Changes to a minibinder against a bacterial copper(I)-binding protein

The target was a bacterial copper(I)-binding protein with the sequence: MKKVKQALLAISLLLTGCAVASAEDVKAGDLVISQAWSRATPGGAKVAGGYLTIENKGTAADRLVSVSADIAGKAEVHEMAMDNGVMKMRPLDKGLVIDPGKTVKLAPGGNHLMLQELKGPFKQGDKVPVTLQFEKAGKVAVSLDVQAVGAQAPGDGGQMMQKMHDHSGMKM

The starting binder had the sequence: MDRDEIIELIEEVVEEEGAIDDDEDIEDVLDRVFRKAVRRLKREHPHYSPSYFEYFLHEFLNEIVEEIKRFRRRRR

Here is the predicted structure of the unmutated complex.
């Protein structure tokens, strides 16, 4: 009976401590914005990427025209592409169209938010507020969940950074 | 920006910076390598914005970490 009581207490403690404060879907008119995230920055970095998914459940197209964030002096919507081993990146001057019934994903190696002139570093676990400006939906506030350095997807626990962290934590 | 050029630059900068203190935390070496790589790309490609170099290098953060580890293994 003692082992069962201790096990129940430990299970209850673990379950109680597993409250997840993660980014929720943001609904704005016909748009659903989800999986908003960023990467932690190396020390002294002045740039960070922002990533998210936009679903248009409506019958008319919308357009992401601009982005802003208080922690960034400048923010833009960009695309990145690979062409014959050459990486190219440019601002989307005409914005990013989300056609009716379509989903557009901003991710590393593709379309992204480019936050420039950062006023401070991004650390894993931070929440970074940004404001998206859509032609039809208007201003939409979202929060980027900051993942580990080198993360490739939301909820990517930074498998490489966790291994680095473990080694660093074992030193002097 | 040529992917192979960035990889070669990473290898060069890690060789220059990774040998200074083998006991240093990898995160501190990464920060130093990243800053030096940005400065070198800016010097070699003055027509590009430094913000673009930083964003390009973010695609290589895992590769920088692995190169630091490889360099330390070779120095033993």
């Amino acid at each position: 009976m003692k082992k069962v009581k201790q096990a129940l207490l430990a299970i209850s403690l673990l379950l109680t401590g597993c409250a997840v404060a993660s980014a929720e879907d943001v609904k704005a008119g016909d748009l659903v914005i989800s999986q908003a995230w960023s990467r932690a920055t190396p020390g002294g970095a002045k740039v960070a990427g922002g990533y998210l998914t936009i679903e248009n459940k409506g019958t008319a197209a919308d357009r992401l025209v601009s982005v802003s964030a208080d922690i960034a002096g400048k923010a833009e919507v960009h695309e990145m592409a690979m062409d014959n081993g050459v990486m190219k990146m440019r601002p989307l001057d005409k914005g990013l169209v989300i056609d009716p019934g379509k989903t557009v994903k901003l991710a590393p190696g593709g379309n992204h938010l480019m936050l420039q002139e950062l006023k401070g570093p991004f650390k894993q676990g931070d929440k970074v507020p940004v404001t998206l400006q859509f032609e039809k939906a208007g201003k939409v506030a979202v929060s980027l969940d900051v993942q580990a350095v080198g993360a490739q997807a939301p909820g990517d626990g930074g498998q490489m950074m966790q291994k680095m962290h473990d080694h660093s934590g074992m030193k002097m | 920006m040529d992917r192979d050029e960035i990889i070669e630059l990473i290898e060069e900068v890690v060789e220059e910076e990774g040998a200074i203190d083998d006991d240093e935390d990898i995160e501190d070496v990464l920060d130093r390598v990243f800053r030096k790589a940005v400065r070198r790309l800016k010097r070699e490609h003055p027509h590009y914005s430094p913000s673009y170099f930083e964003y390009f290098l973010h695609e290589f953060l895992n590769e920088i970490v692995e190169e630091i580890k490889r360099f330390r293994r070779r120095r033993r």

All structures described here, and all gains, losses and ties in binding, were computed rather than measured.

(1) The first mutant carried Y52->I in binder helix 3, where the tyrosine rested against target M89. In terms of predicted binding, it was neither a gain nor a loss, and the starting design remained the incumbent. Isoleucine also lay against M89, suggesting that this nonpolar contact did not require an aromatic ring.

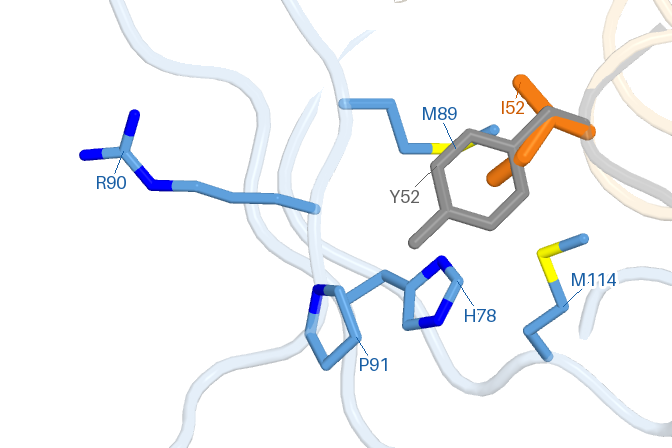
Binder change Y52->I, with the old side chain in gray, the new one in orange, and target residues including H78, M89 and M114 in blue. Throughout, dashed lines are the polar contacts of just the one model drawn; the text goes by what most predictions agree on, which may be fewer bonds.

(2) H58->D replaced a helix 3 histidine whose backbone was hydrogen-bonded to target R39. In its presence, modelled binding appeared enhanced, and the mutant became the incumbent. Aspartate kept the backbone bond and added a salt bridge to R39. The gain probably came from pairing the positive arginine with a negative carboxylate, which the largely neutral histidine could not supply.

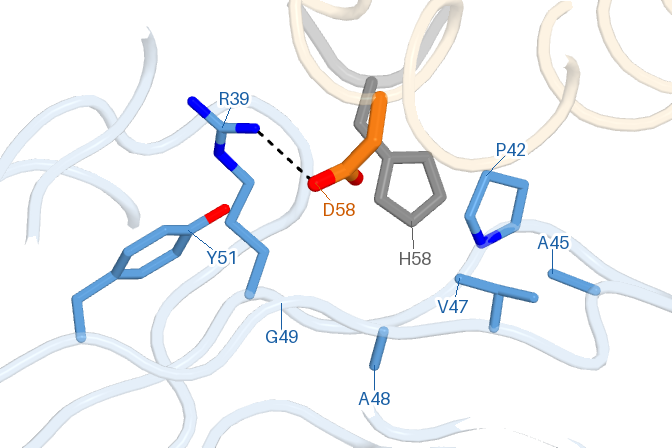
Binder change H58->D, shown with target R39, P42, V47 and Y51.

(3) N62->K altered a helix 3 asparagine that lay against target G150 and hydrogen-bonded to its backbone. In silico, the change was not expected to alter affinity, and it was not kept. Lysine still touched G150 but made no hydrogen bond, and binder E54 lost contact with target A45. Neither interaction seemed decisive in this setting.

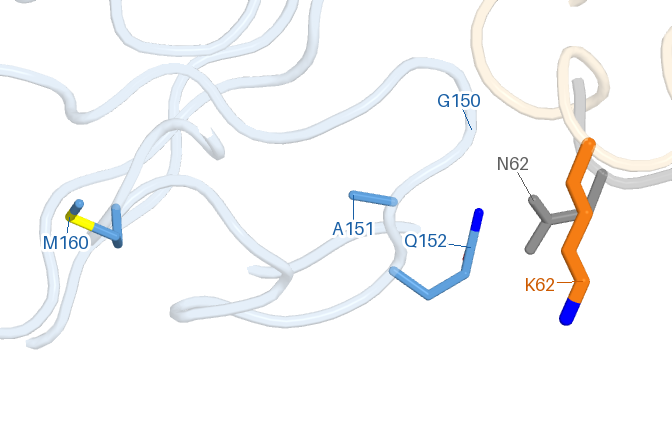
Binder change N62->K, shown with target G150, A151, Q152 and M160.

(4) Y55->M replaced a helix 3 tyrosine that sat among target V47, G49, M80, M89 and H112 and formed hydrogen bonds to target Y51 and H112. In terms of predicted binding, it was an improvement over the incumbent and was carried forward. Methionine gave up the hydrogen bonds and the M80 contact, kept the other packing and reached target M114. Nearby, binder E59 gained contact with target M87, while binder F56 lost contact with target M80. A flexible, nonpolar side chain may have fitted this methionine-rich pocket better than a rigid ring.

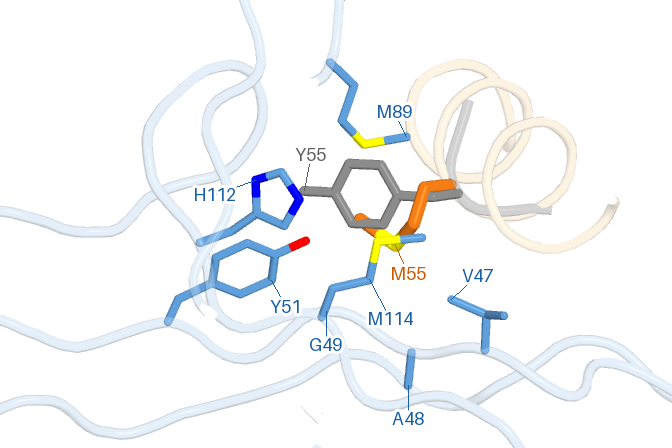
Binder change Y55->M among target V47, G49, Y51, M89, H112 and M114.

(5) S51->N altered a helix 3 serine that touched and hydrogen-bonded to target Q116. With this change, computed binding appeared unaffected, and the incumbent stood. Asparagine preserved the hydrogen bond and reached target V47, while binder E59 lost contact with target M87. Either small polar residue seemed an adequate partner for the glutamine.

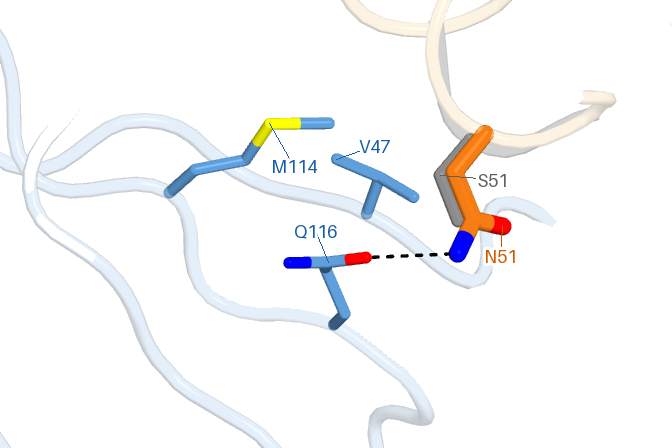
Binder change S51->N, shown with target V47, M114 and Q116.

(6) This mutant combined D31->S and A37->S in helix 2 with K69->R in helix 3. Binder D31 had touched target G43 and hydrogen-bonded to its backbone, whereas the other two residues made no stable contact. In silico, the combination was expected to raise affinity, and all three changes entered the incumbent. On the binder, S31 kept both G43 interactions, S37 remained off the interface and R69 only grazed target M160. Binder R35 also gained a hydrogen bond to the G43 backbone. A better fit against that target loop may have helped, but no single change could be credited.

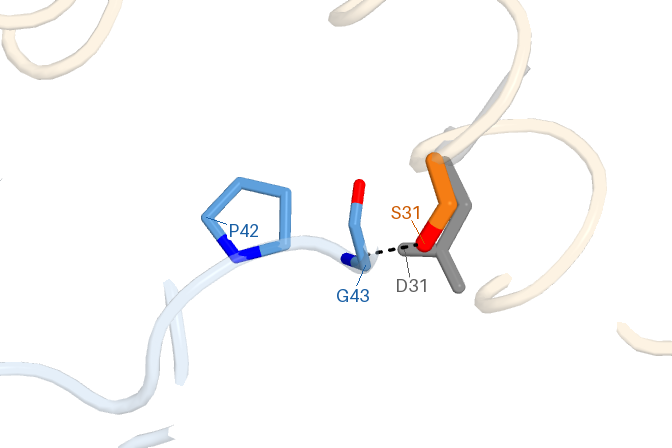
Binder change D31->S, shown with target P42 and G43.

(7) V29->A shortened a helix 2 residue that had no lasting contact with the target. In terms of predicted binding, the mutant was level with the incumbent and was set aside. Alanine made no stable contact either, consistent with a position outside the interface.

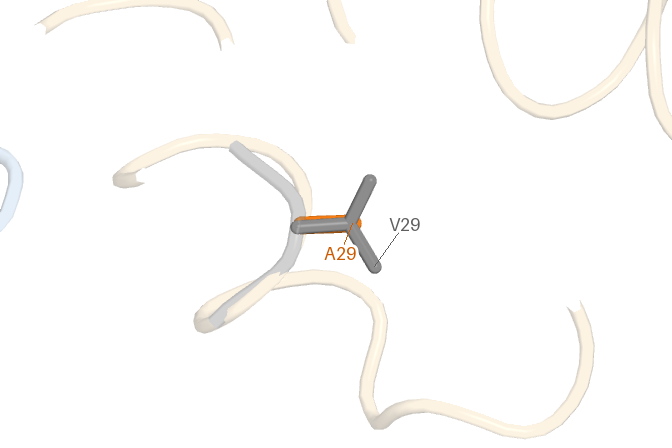
Binder change V29->A, with no target residue near enough to be drawn.

(8) R76->Q removed the positive side-chain charge of the binder's C-terminal residue, which did not steadily engage the target. In its presence, modelled binding appeared unchanged, and arginine was retained. Glutamine likewise found no partner, so this charge probably mattered little to the interface.

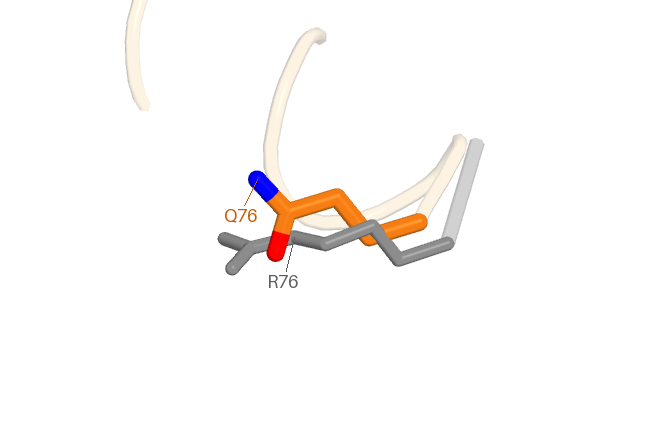
Binder change R76->Q, with no target residue within drawing range.

(9) D25->S altered a binder loop residue that lacked a persistent target contact. In silico, it was not expected to shift affinity, and the incumbent was kept. Serine was equally unengaged, which probably explained the tie.

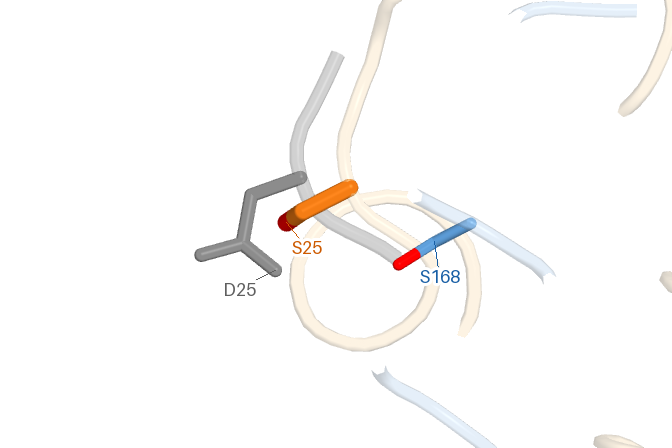
Binder change D25->S, shown with target S168.

(10) This mutant combined S31->Q in helix 2 with E54->A and E59->D in helix 3. Binder S31 had hydrogen-bonded to the backbone of target G43. Binder E54 had lain along target A45, K46 and V47, bonding to the backbone of the latter two. Binder E59 had formed a salt bridge with target R39, touched M80, M87 and P108, and bonded to the G109 backbone. In terms of predicted binding, the mutant was a large step backward and was discarded. It could not be placed reliably on the target, so its contacts were unknown. Shortening both glutamates plausibly removed polar anchors, although the three effects could not be separated.

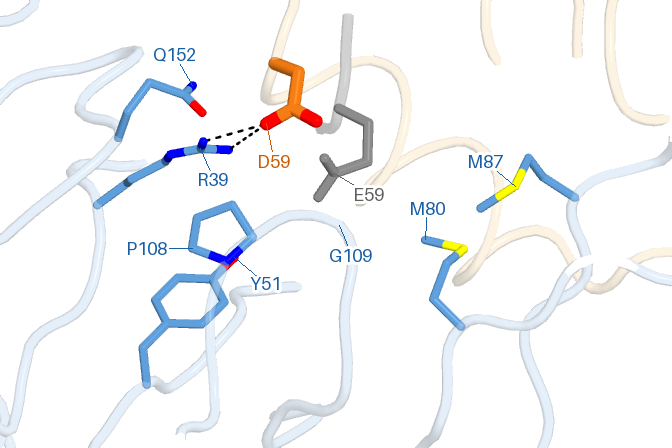
Binder change E59->D, shown with target R39, M80, M87, P108 and G109.

(11) R3->Y in helix 1 was combined with E54->L and N62->M in helix 3. Binder R3 had touched target M82 and shared a main-chain hydrogen bond with G85, while binder E54 had bonded to the target backbone at K46 and V47, and binder N62 at G150. With these changes, computed binding appeared greatly diminished, and the incumbent stood. No dependable bound arrangement emerged. Leucine's inability to form side-chain hydrogen bonds was one possible cause, but the other changes may also have contributed.

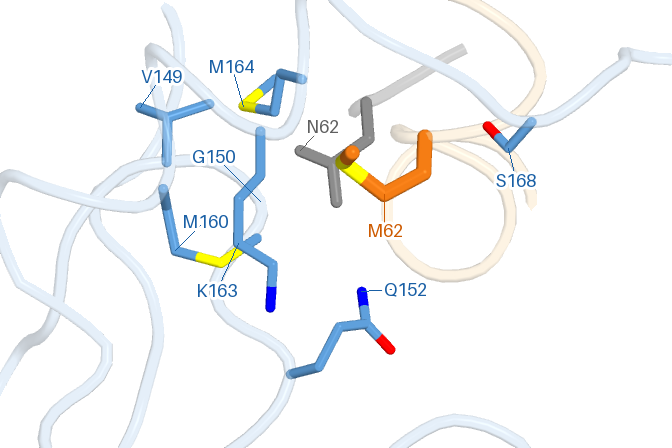
Binder change N62->M, shown with target V149, G150, Q152 and M160.

(12) E54->W changed only the glutamate that rested on target A45, K46 and V47 and bonded to their stretch of backbone. In silico, it was expected to lower affinity sharply, and it was rejected. Tryptophan touched target G44, A45 and V47 but made neither hydrogen bond. Binder F34 also lost contact with target A45, binder L61 with target P42, and binder E59 lost its salt bridge to target R39. Added bulk apparently could not replace the hydrogen bonds, and the disturbance seemed to spread across the interface.

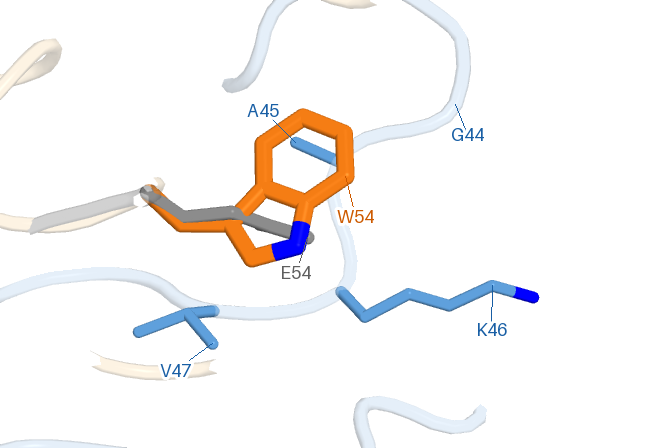
Binder change E54->W, shown with target G44, A45, K46 and V47.

(13) E59->H replaced the helix 3 glutamate that paired with target R39, bonded to the G109 backbone and touched M80, M87 and P108. In terms of predicted binding, it was a step backward from the incumbent and was not adopted. Histidine retained only the methionine contacts. Loss of the salt bridge and hydrogen bond was the likely cause, in keeping with the preference for an acid over histidine at binder position 58.

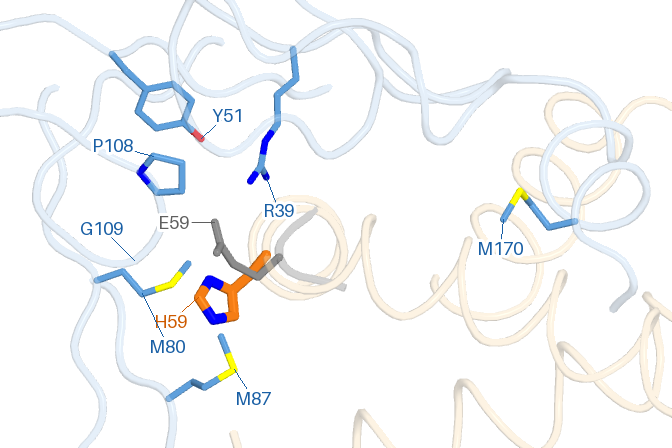
Binder change E59->H, shown with target R39, M80, M87, P108 and G109.

(14) E54->R reversed the charge of the binder residue bonded to the backbone of target K46 and V47. In its presence, modelled binding appeared severely weakened, and glutamate was retained. The complex was too uncertain for contacts to be assigned. Arginine donates hydrogen bonds, so it probably could not substitute for a carboxylate accepting them from backbone NH groups. Repulsion from target K46 may have added to the penalty.

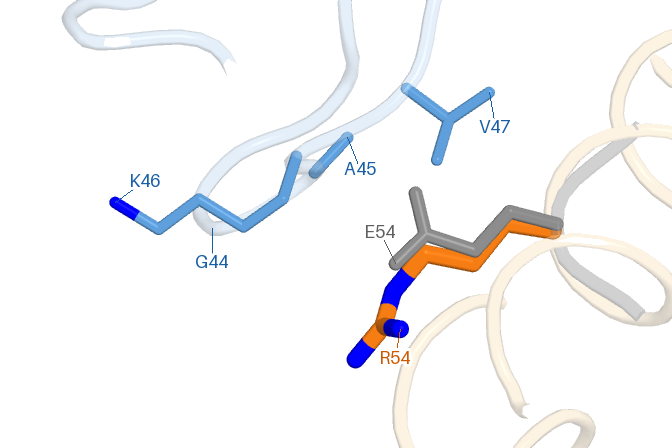
Binder change E54->R, shown with target G44, A45, K46 and V47.

(15) R35->K altered a helix 2 arginine that hydrogen-bonded to the backbone of target G43 and touched G44. In silico, it was expected to leave affinity about the same, and it was not carried forward. Lysine held neither contact. The hydrogen bond that appeared in mutant 6 therefore seemed dispensable, and was unlikely to explain that mutant's gain by itself.

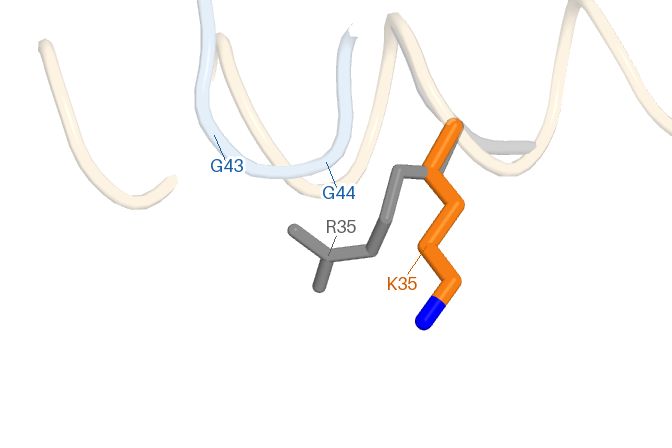
Binder change R35->K, shown with target G43 and G44.

(16) V65->L enlarged a helix 3 residue that only brushed target M160. In terms of computed binding, it brought neither gain nor loss, and the incumbent remained. Leucine made a similarly faint contact with target V149, suggesting that the position was too peripheral for this small difference to matter.

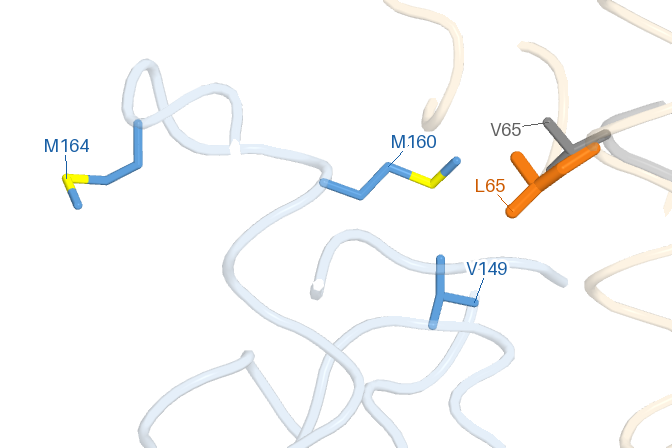
Binder change V65->L, shown with target V149, M160 and M164.

(17) E54->A, now made alone, truncated the glutamate that lay along target A45, K46 and V47 and bonded to the backbone there. With this change, predicted binding appeared much diminished, and the mutant was rejected. Alanine kept only a contact with V47. This change was thus sufficient for a large loss, as seen in mutant 10. Because small, aromatic and basic replacements all fared far worse, the missing carboxylate and its hydrogen bonds were the likeliest common cause.

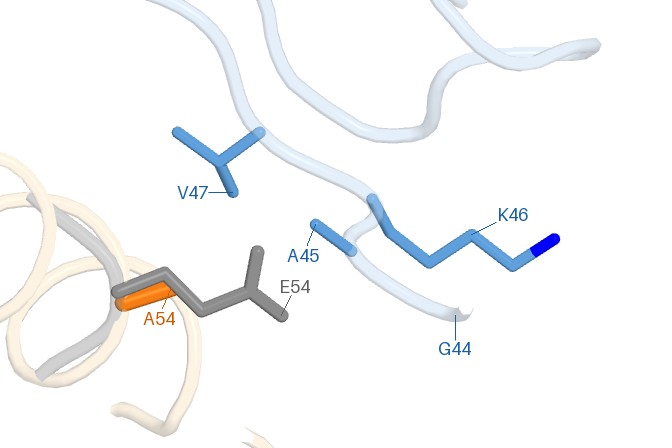
Binder change E54->A, shown with target G44, A45, K46 and V47.

The best design overall was mutant 6, which carried H58->D, Y55->M, D31->S, A37->S and K69->R. It was predicted to bind far better than the starting design, and its interface was modelled with confidence.

Its sequence was: MDRDEIIELIEEVVEEEGAIDDDEDIEDVLSRVFRKSVRRLKREHPHYSPSYFEMFLDEFLNEIVEEIRRFRRRRR

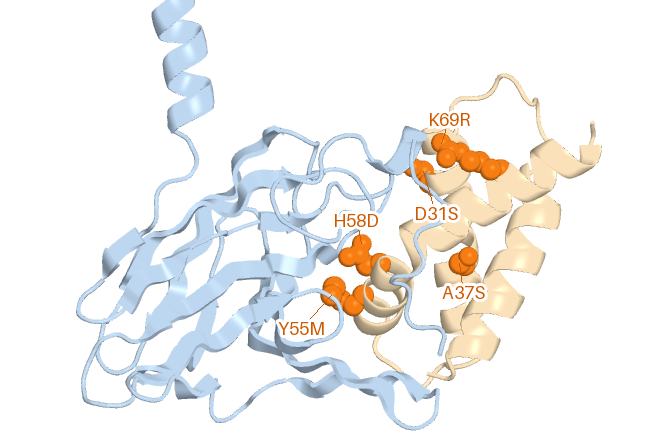
The whole final complex, with the target in pale blue, the binder in pale orange and the side chains that differ from the start as orange spheres.

Taken together, the predictions favored an interface carried by binder helix 3, with three acidic residues around a nonpolar one. Glutamate at position 54 engaged the backbone of target K46 and V47, and no replacement tried was tolerated. Aspartate at 58 and glutamate at 59 both paired with target R39, and each was preferred to histidine. At position 55, flexible methionine was preferred to tyrosine in the pocket formed by target V47, G49, M89, H112 and M114. Around this core, binder Y52, F56 and F60 covered the patch containing target M87 and M89, while binder F34 and L61 met target P42. Of these five positions only 52 was varied, and it accepted isoleucine.

The predictions were indifferent to the single changes tried at binder positions 35, 51, 62 and 65, and at the non-contacting positions 25, 29 and 76. They favored keeping E54, M55, D58 and E59, and avoiding changes that traded the carboxylates at 54 or 59 for bulk, a neutral side chain or a positive charge.